# Covering a Greasy Strand Beside an Acidic Loop: Redesigning a Chagasin-Domain Minibinder

The target is a bacterial proteinase inhibitor I42 chagasin domain-containing protein; chagasin-type domains are known for blocking cysteine proteases. The site combines two kinds of chemistry. One strand, from Ile7 to Val12, offers mostly greasy side chains along with backbone groups that want hydrogen bonds. Beside it lies a loop holding Asp18, Leu19 and Pro20, and another acidic residue, Asp95, sits on a nearby strand. A binder has to cover the grease without leaving the polar groups and charges unanswered.

Structures and binding effects here are all computational predictions, not measurements.

Target sequence: MAEINPIVVMGVAGKVVDLPVAQGPATGYSWVLDLPPGVVRVEDAPAKQSDSEKLLGASASGAMRVVAPKGNYRLTARLVRPWEPDNPATTMLIDLVIG

The starting design is a 79-residue minibinder. Its strand 4 lies along the target strand: the backbones of Ile53 and Met55 hydrogen-bond with it, while Ile52, Ile54 and Ile56 supply greasy contacts. A helix adds Leu67, Arg74 and Tyr75.

Starting design: SRRFLEFRFRFRDRRGRTIIIEARRFYIDGDPKVYKYIVRVRYEDDDRERPIIIMINADSEREAFALFLRGLRRYLRRQ

Backbone model:
């Protein structure tokens, strides 16, 4: 069991919540996000970059984002090579607390 | 060390035990609307600490702290 203490992410029902997970295409690894019922993934945050000019409060580049009703959820993010999904390099547990 | 604020507070669980919370709030570089709290939680009569990392998206410092307090209370109450 390579499980460690989860990261707690807090948000508001019906509002988009950035997760502390973002894709990095240069490594051969990809994050895979396992979502429980009720938690819906939406479009990732825009990549941080100069021509888009940082809109005030823009999210970090490429953050994965979700929306969910009020409740508590456990999300799992696994950093995997696409051809070896059963052998993650890292597993991140996220406790999502939506009020 | 210099880019955080410290908070210390207590609340009682349903059984009357006092929970001591020491929290530090940090800002995430490049994203002024993301707040990171590093929290150490223990019962007053117990030396073991539980570390918790909390990430919050909010439009202001005041909103972030309100979400932090409400969310932490719900999270710790498990029952």
């Amino acid at each position: 069991m390579a499980e460690i203490n989860p990261i707690v992410v807090m948000g508001v029902a019906g509002k988009v919540v950035d997760l502390p997970v973002a894709q990095g295409p240069a490594t051969g690894y990809s994050w895979v996000l396992d979502l429980p019922p009720g938690v819906v993934r939406v479009e990732d945050a825009p990549a941080k970059q100069s021509d888009s000019e940082k809109l005030l409060g823009a999210s970090a580049s490429g953050a994965m984002r979700v929306v969910a009703p009020k409740g508590n959820y456990r999300l799992t993010a696994r950093l995997v090579r696409p051809w070896e999904p059963d052998n993650p390099a890292t597993t991140m547990l996220i406790d999502l607390v939506i009020g | 060390s210099r880019r955080f604020l410290e908070f210390r507070f207590r609340f009682r669980d349903r059984r009357g035990r006092t929970i001591i919370i020491e929290a530090r709030r940090f800002y995430i570089d490049g994203d002024p609307k993301v707040y990171k709290y590093i929290v150490r939680v223990r019962y007053e009569d117990d030396d073991r600490e539980r570390p918790i990392i909390i990430m919050i998206n909010a439009d202001s410092e005041r909103e972030a702290f309100a979400l932090f307090l409400r969310g932490l209370r719900r999270y710790l109450r498990r029952q």

## 1. D31R

Asp31 sits in a binder loop, close to the target's Asp18. Both are negatively charged, so they should repel. The substitution puts a positively charged arginine there.

The predicted outcome of D31R is a gain in binding to the target, and the design becomes the new parent. Arg31 now forms a salt bridge with target Asp18. Swapping repulsion for attraction is the likely reason.

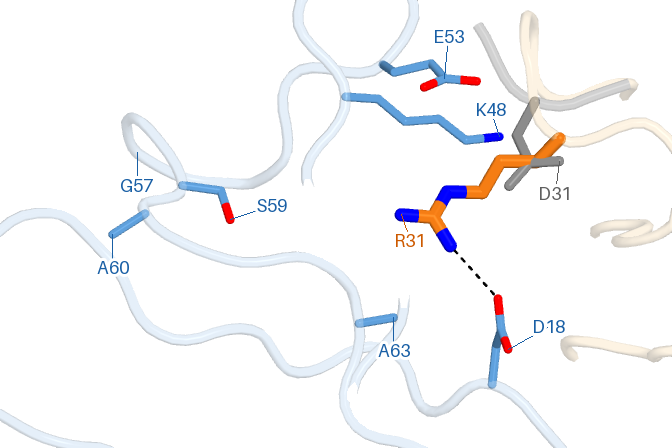
Close-up of D31R, with the old side chain in gray, the new one in orange and target residues including Asp18, Lys48 and Ala63 in blue. Dashes in these pictures mark polar contacts in a single prediction; only those that persist from model to model count as bonds in the text.

## 2. L72A

Leu72 is on the binder's helix, where it only grazes the target's Met10. Alanine keeps the position nonpolar but removes most of the side chain.

Think of L72A as a downgrade to predicted binding; the parent stays. Ala72 still makes the same glancing contact with Met10, so the contacts don't explain the loss. Leucine's larger greasy surface may matter in a way they don't show.

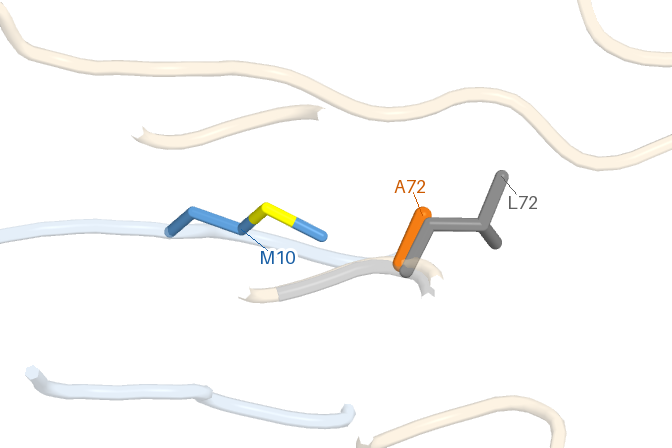
Close-up of L72A, with the target's Met10 drawn.

## 3. P51D

Pro51 opens the binder's strand 4, at the fringe of the interface, with no more than a light brush against the target's Asn5. Aspartate brings a negative charge to the spot.

The P51D variant's predicted affinity probably stays level with the parent's, and the parent is kept. Asp51 touches Asn5 just as lightly. With so little contact before or after, a small effect is unsurprising.

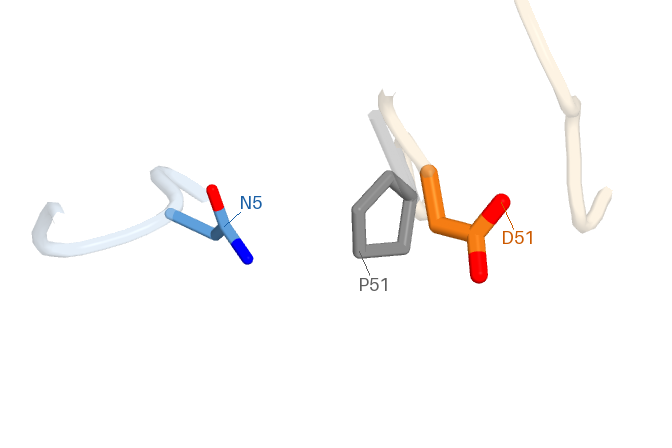
Close-up of P51D, with the target's Asn5 drawn.

## 4. I54M

Ile54 sits mid-strand in the binder, its side chain against the target's Val8 and Met10. Methionine is also greasy, but longer and more flexible.

Here's my read on I54M: probably a large loss in predicted affinity, so the parent stays. Met54 keeps Val8 but loses Met10, and the whole binder settles differently. Val34 reaches target Asp18 and Asn57 gains a hydrogen bond to the backbone of Met10, but Ile52 and Tyr75 both let go of Val8, and Tyr75 loses its hydrogen bond to Asp95. Those lost contacts probably outweigh the new ones.

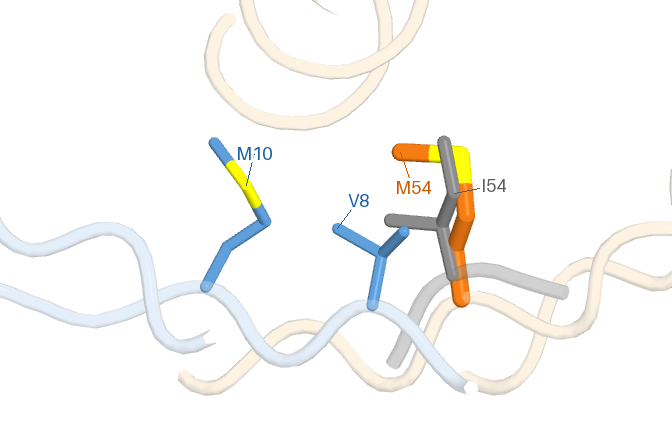
Close-up of I54M, with the target's Val8 and Met10 drawn.

## 5. Y35F and I54A

Two substitutions arrive together. Tyr35, on the binder's strand 3, has no lasting contact with the target, and phenylalanine removes its hydroxyl. Ile54, still touching target Val8 and Met10, shrinks to alanine.

The predicted outcome of Y35F with I54A is a loss of binding to the target, and neither change is carried forward. Phe35 still touches nothing on the target. Ala54 reaches Val8 but not Met10, and although the binder shifts so that Met55 meets target Pro20, the design falls short. The smaller side chain at 54 is a plausible cause, but the pairing leaves the blame unsettled.

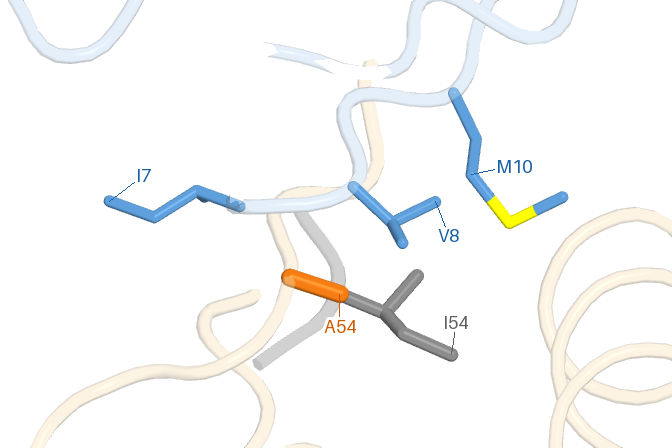
Close-up of I54A, with the target's Ile7, Val8 and Met10 drawn.

## 6. I54L

Position 54 again, now with leucine. It has the same atoms as isoleucine, branched at a different point, and it faces the same two target residues, Val8 and Met10.

Think of I54L as a severe downgrade to predicted binding; the parent remains. The model cannot settle on a reliable placement for this variant, so there are no new contacts to interpret. Leucine matches isoleucine in size and greasiness, which hints that side-chain shape matters here.

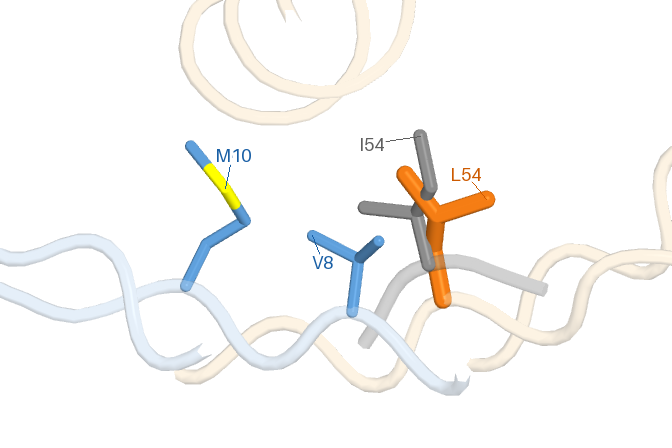
Close-up of I54L, with the target's Val8 and Met10 drawn.

## 7. R50N

Arg50 lies at the start of the binder's strand 4 and has no lasting contact with the target. Asparagine is shorter and uncharged.

The R50N variant's predicted affinity probably sinks far below the parent's, so Arg50 stays. Once more the model finds no dependable placement. Since Arg50 wasn't holding the target in the first place, the contacts don't account for a drop this large.

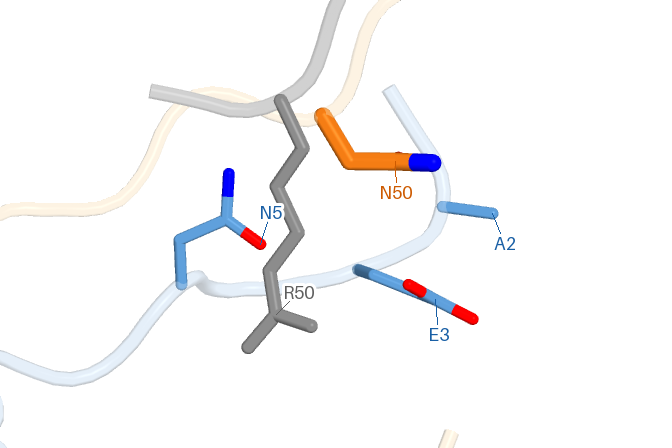
Close-up of R50N, with the target's Ala2, Glu3 and Asn5 drawn.

## 8. I52V

Ile52, also on strand 4, presses against the target's Val8. Valine is the same kind of side chain, one carbon smaller.

Here's my read on I52V: probably a large loss in predicted affinity, and the parent stands. Val52 now only skims Val8. The missing carbon likely costs greasy contact, though the drop seems large for so small a trim.

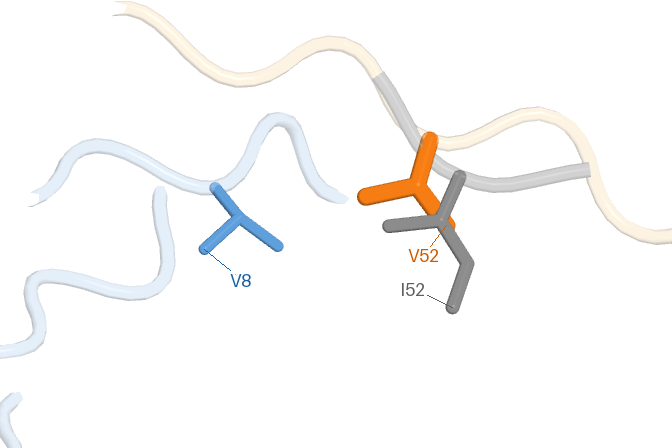
Close-up of I52V, with the target's Val8 drawn.

## 9. Y27P and K36W

Another pair. Tyr27 is in a binder loop and Lys36 is on strand 3; neither has a steady contact with the target. Proline replaces the first, and tryptophan, large and aromatic, replaces the second.

The predicted outcome of Y27P with K36W is a gain in binding to the target, and both substitutions pass into the new parent. Pro27 still touches nothing, while Trp36 lightly meets target Ile7 and Pro20. Nearby, Met55 now packs against the target's Asp18, Leu19 and Pro20. More greasy contact around this loop probably helps, but the two changes were never separated.

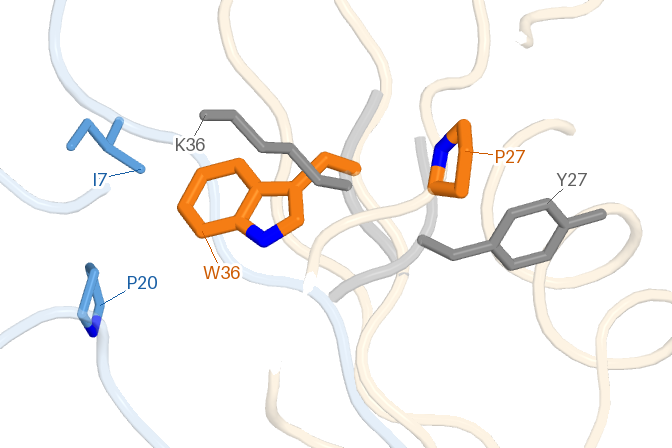
Close-up of K36W and Y27P, with the target's Ile7 and Pro20 drawn.

## 10. Y75M

Tyr75, on the binder's helix, packs against the target's Val8, Asp95 and Val97, and hydrogen-bonds to Asp95. Methionine is greasy but has no hydroxyl and no ring.

Think of Y75M as a major downgrade to predicted binding; the parent stays. Met75 retains only Val8, and the binder's Arg78 loses its contact with target Asn72. Methionine cannot replace tyrosine's hydrogen bond to Asp95, a likely part of the loss.

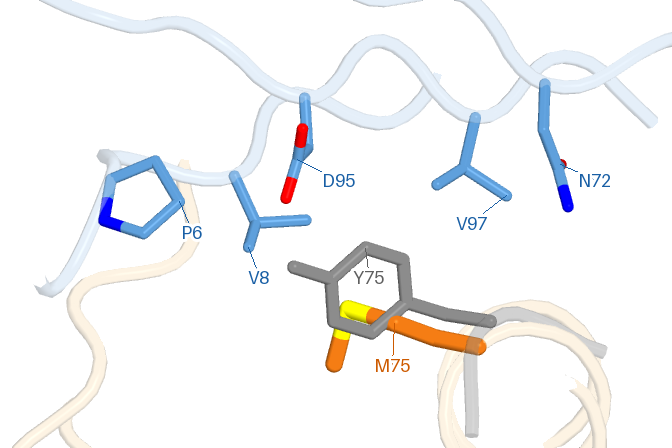
Close-up of Y75M, with target residues including Val8, Asp95 and Val97 drawn.

## 11. M55E and I56M

Two neighbors on strand 4 change at once. Met55 pairs backbone to backbone with target Val8 and Met10, while its side chain covers Val9, Asp18, Leu19 and Pro20. Ile56 packs on Met10. Glutamate takes position 55 and methionine takes 56.

The affinity of the M55E and I56M variant probably sinks far below the parent's in the prediction, and neither change is kept. No trustworthy placement emerges. A negative charge among greasy residues and near target Asp18 is a poor match on paper, but the share owed to each substitution is unknown.

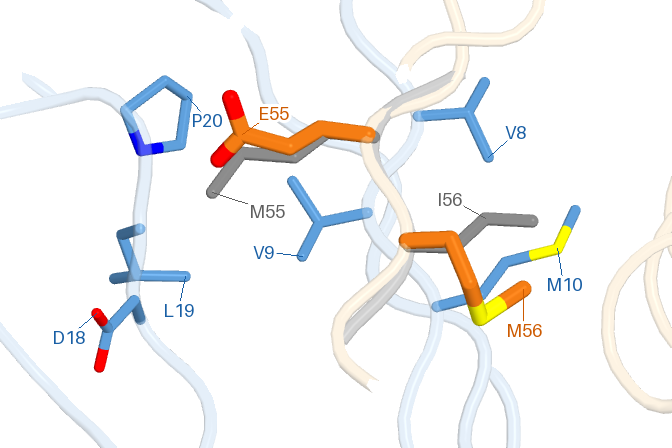
Close-up of M55E and I56M, with target residues including Val9, Met10, Asp18 and Leu19 drawn.

## 12. M55Y and N57E

Met55 returns, with the same contacts, this time becoming tyrosine. Alongside it, Asn57 becomes glutamate. Asn57 pairs through its backbone with target Met10, packs on Val17 and Asp18, and uses its side chain to hydrogen-bond to the backbone of Asp18.

Here's my read on M55Y with N57E: probably a loss in predicted affinity, so the parent is unchanged. Tyr55 keeps the backbone pairing and most of its packing, and Trp36 gains contact with Pro20. Glu57 loses its hydrogen bonds and places a negative charge near Asp18. That repulsion is a reasonable suspect, though the pair can't be untangled.

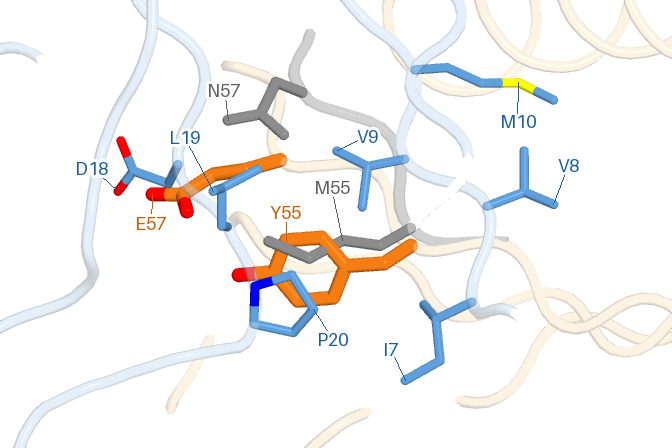
Close-up of M55Y and N57E, with target residues including Val9, Met10, Asp18 and Pro20 drawn.

## 13. L67Y

Leu67, on the binder's helix, rests against the target's Val12. Tyrosine is bulkier, aromatic and partly polar.

The predicted outcome of L67Y is a loss of binding to the target, and Leu67 remains in the parent. Tyr67 still packs on Val12, while Arg74 drops its hydrogen bond to target Asn72. Tyrosine's extra bulk or polarity may suit this greasy patch less well, but the contacts give no firm answer.

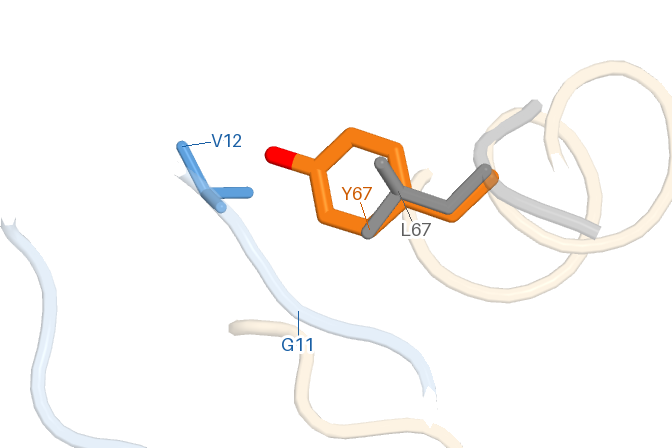
Close-up of L67Y, with the target's Gly11 and Val12 drawn.

## 14. I54M, on the newer parent

The earlier substitution is tried again, now with Pro27 and Trp36 in place. Ile54 still packs on the target's Val8 and Met10.

Think of I54M as a downgrade to predicted binding here too; the parent holds. This time Met54 keeps both contacts, but the binder shifts. Val34 and Trp36 pick up Asp18 and Pro20, and Asn57 gains a hydrogen bond to the backbone of Met10. In exchange, Ile52 loses Val8, Leu67 loses Val12, and Arg74 loses a hydrogen bond to the backbone of Ile98. As on the earlier parent, Ile52 comes away from Val8, which probably contributes.

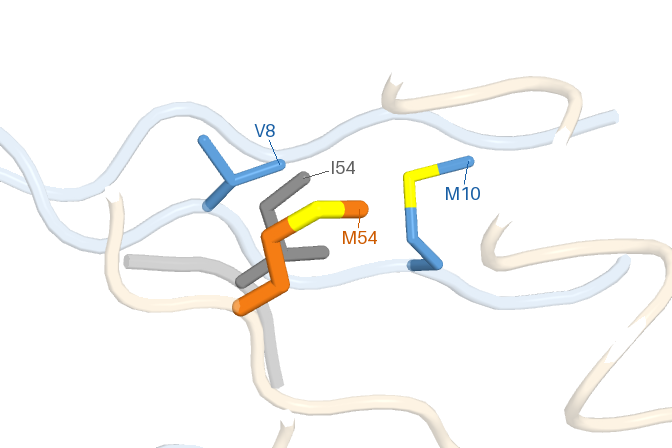
Close-up of I54M on the newer parent, with the target's Val8 and Met10 drawn.

## 15. I56V

Ile56, on strand 4, packs on the target's Met10. Valine trims it by one carbon.

The I56V variant's predicted affinity probably rises above the parent's, and Val56 is carried forward. It still packs on Met10, while Arg74 loses its hydrogen bond to target Asn72. Nothing in these contacts explains the gain; they show only that valine is large enough to keep touching Met10.

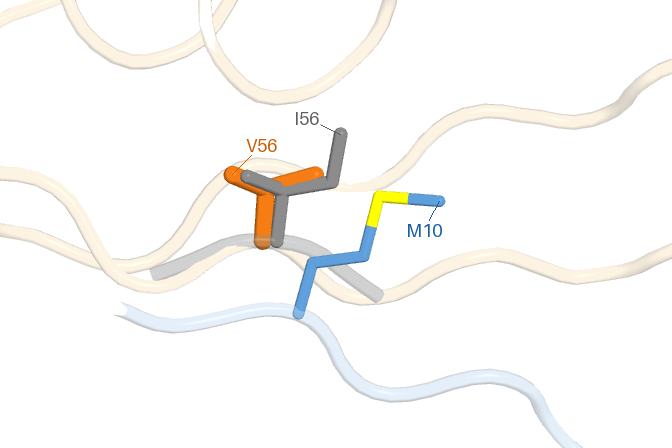
Close-up of I56V, with the target's Met10 drawn.

## 16. R31D

This substitution restores the original residue at position 31. Arg31 holds a salt bridge with the target's Asp18, and aspartate would bring back two like charges.

Here's my read on R31D: probably no real difference in predicted affinity, and the parent keeps Arg31. Asp31 does sit near Asp18 again, with no clear penalty. The salt bridge may therefore matter less in this newer setting than it seemed to at first.

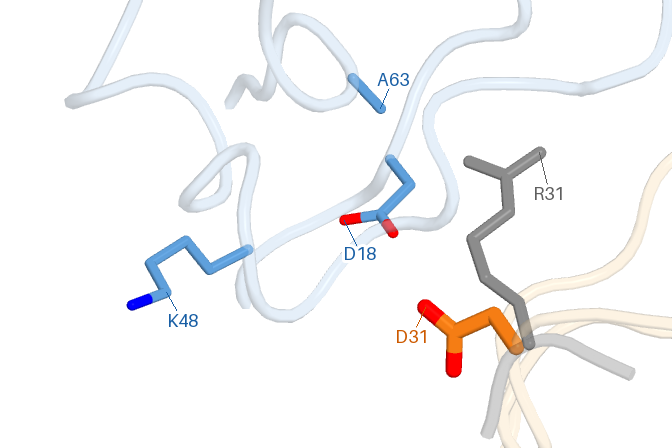
Close-up of R31D, with the target's Asp18, Lys48 and Ala63 drawn.

## 17. I53Q and N57Y

Ile53 meets the target through its backbone, which hydrogen-bonds with Val8; glutamine makes its side chain polar. Asn57, with its backbone link to Met10, its packing and its side-chain hydrogen bond to the backbone of Asp18, becomes tyrosine.

The predicted outcome of I53Q with N57Y is a loss of binding to the target, and neither enters the parent. Gln53 keeps its backbone bond. Tyr57 keeps its own and adds packing on Val16, and Arg74 regains Asn72, but the side-chain hydrogen bond to Asp18 is gone. That may be part of the cost, with the two changes still entangled.

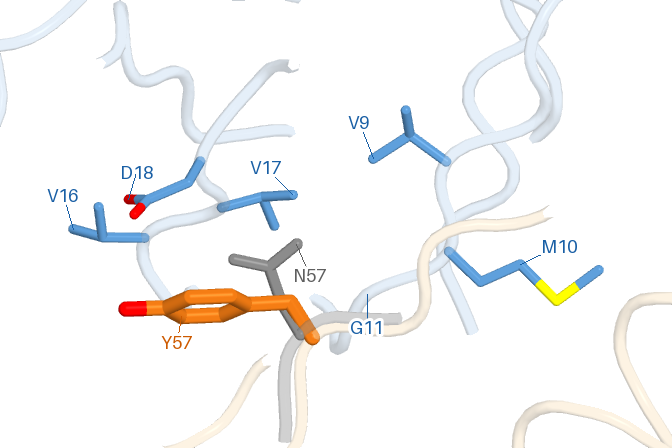
Close-up of N57Y, with target residues including Met10, Val16, Val17 and Asp18 drawn.

## 18. M55W

Met55 changes alone this time. It has its backbone pairing with target Val8 and Met10, and its side chain covers Val9, Asp18, Leu19 and Pro20. Tryptophan is much larger and aromatic.

Think of M55W as a steep downgrade to predicted binding; the parent stays. Trp55 looks good locally: it keeps the backbone pairing and most of the packing, and adds a hydrogen bond to the backbone of Asp18. But Tyr75 loses its packing on Val8 and Asp95 and its hydrogen bond to Asp95. Tryptophan's bulk may be what disturbs the fit.

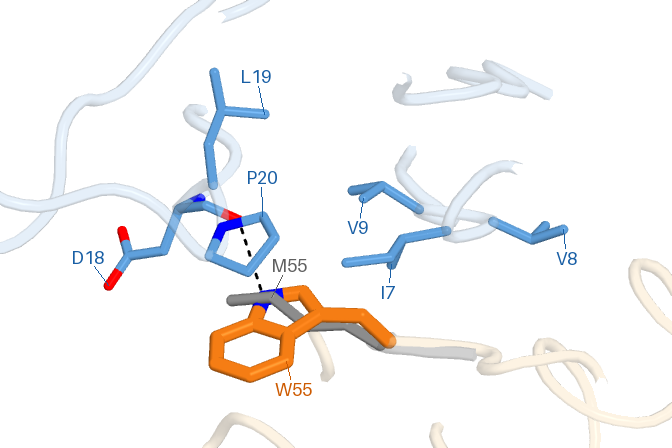
Close-up of M55W, with target residues including Val9, Asp18, Leu19 and Pro20 drawn.

## The best design

The best design is the parent that emerged from I56V. It carries Y27P, D31R, K36W and I56V, and its predicted binding is far better than the starting design's.

Final design: SRRFLEFRFRFRDRRGRTIIIEARRFPIDGRPKVYWYIVRVRYEDDDRERPIIIMVNADSEREAFALFLRGLRRYLRRQ

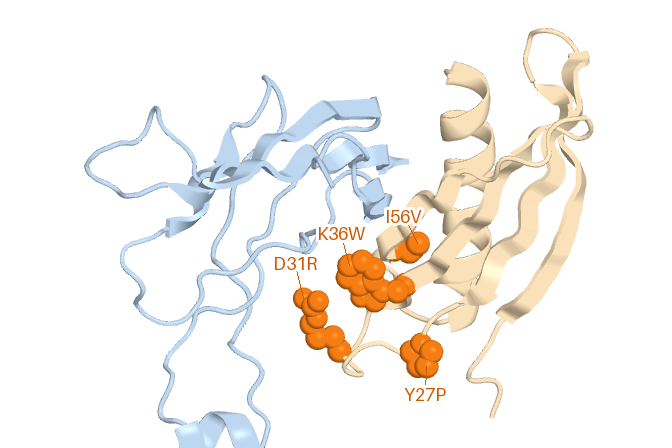
The whole final complex, with the target in pale blue, the binder in pale orange, and the side chains that differ from the start shown as orange spheres.

## What this target wants from a binder

The predictions favor a binder strand that pairs with the target's Val8 and Met10 through its backbone and covers them with closely fitted greasy side chains. Isoleucine is the best residue tried at 52 and 54. Valine falls short at 52, and methionine and leucine fall short at 54, so being greasy is not enough. Position 56 favors valine over isoleucine.

Position 55 favors methionine, which reaches the Asp18 to Pro20 loop without crowding. Tryptophan there does much worse; tyrosine and glutamate also lose, but only in company. Asn57 looks valuable for its hydrogen bond to the backbone of Asp18, though both of its replacements were tested in pairs.

On the helix, position 75 wants tyrosine, which combines packing with a hydrogen bond to Asp95. Leucine is preferred at 67 and 72.

Around the edges, the evidence is softer. Arginine at 31 suits Asp18 on charge grounds, yet its advantage fades in the later parent. Pro27 and Trp36 help as a pair, with no telling which matters more. Arg50 is best left alone, even though its contacts don't say why, while position 51 seems tolerant.

The main things to avoid are trimming Ile52, reshaping Ile54, and adding bulk at 55 that costs Tyr75 its grip. New negative charge near Asp18 is also a doubtful bet, though the evidence against it is mixed.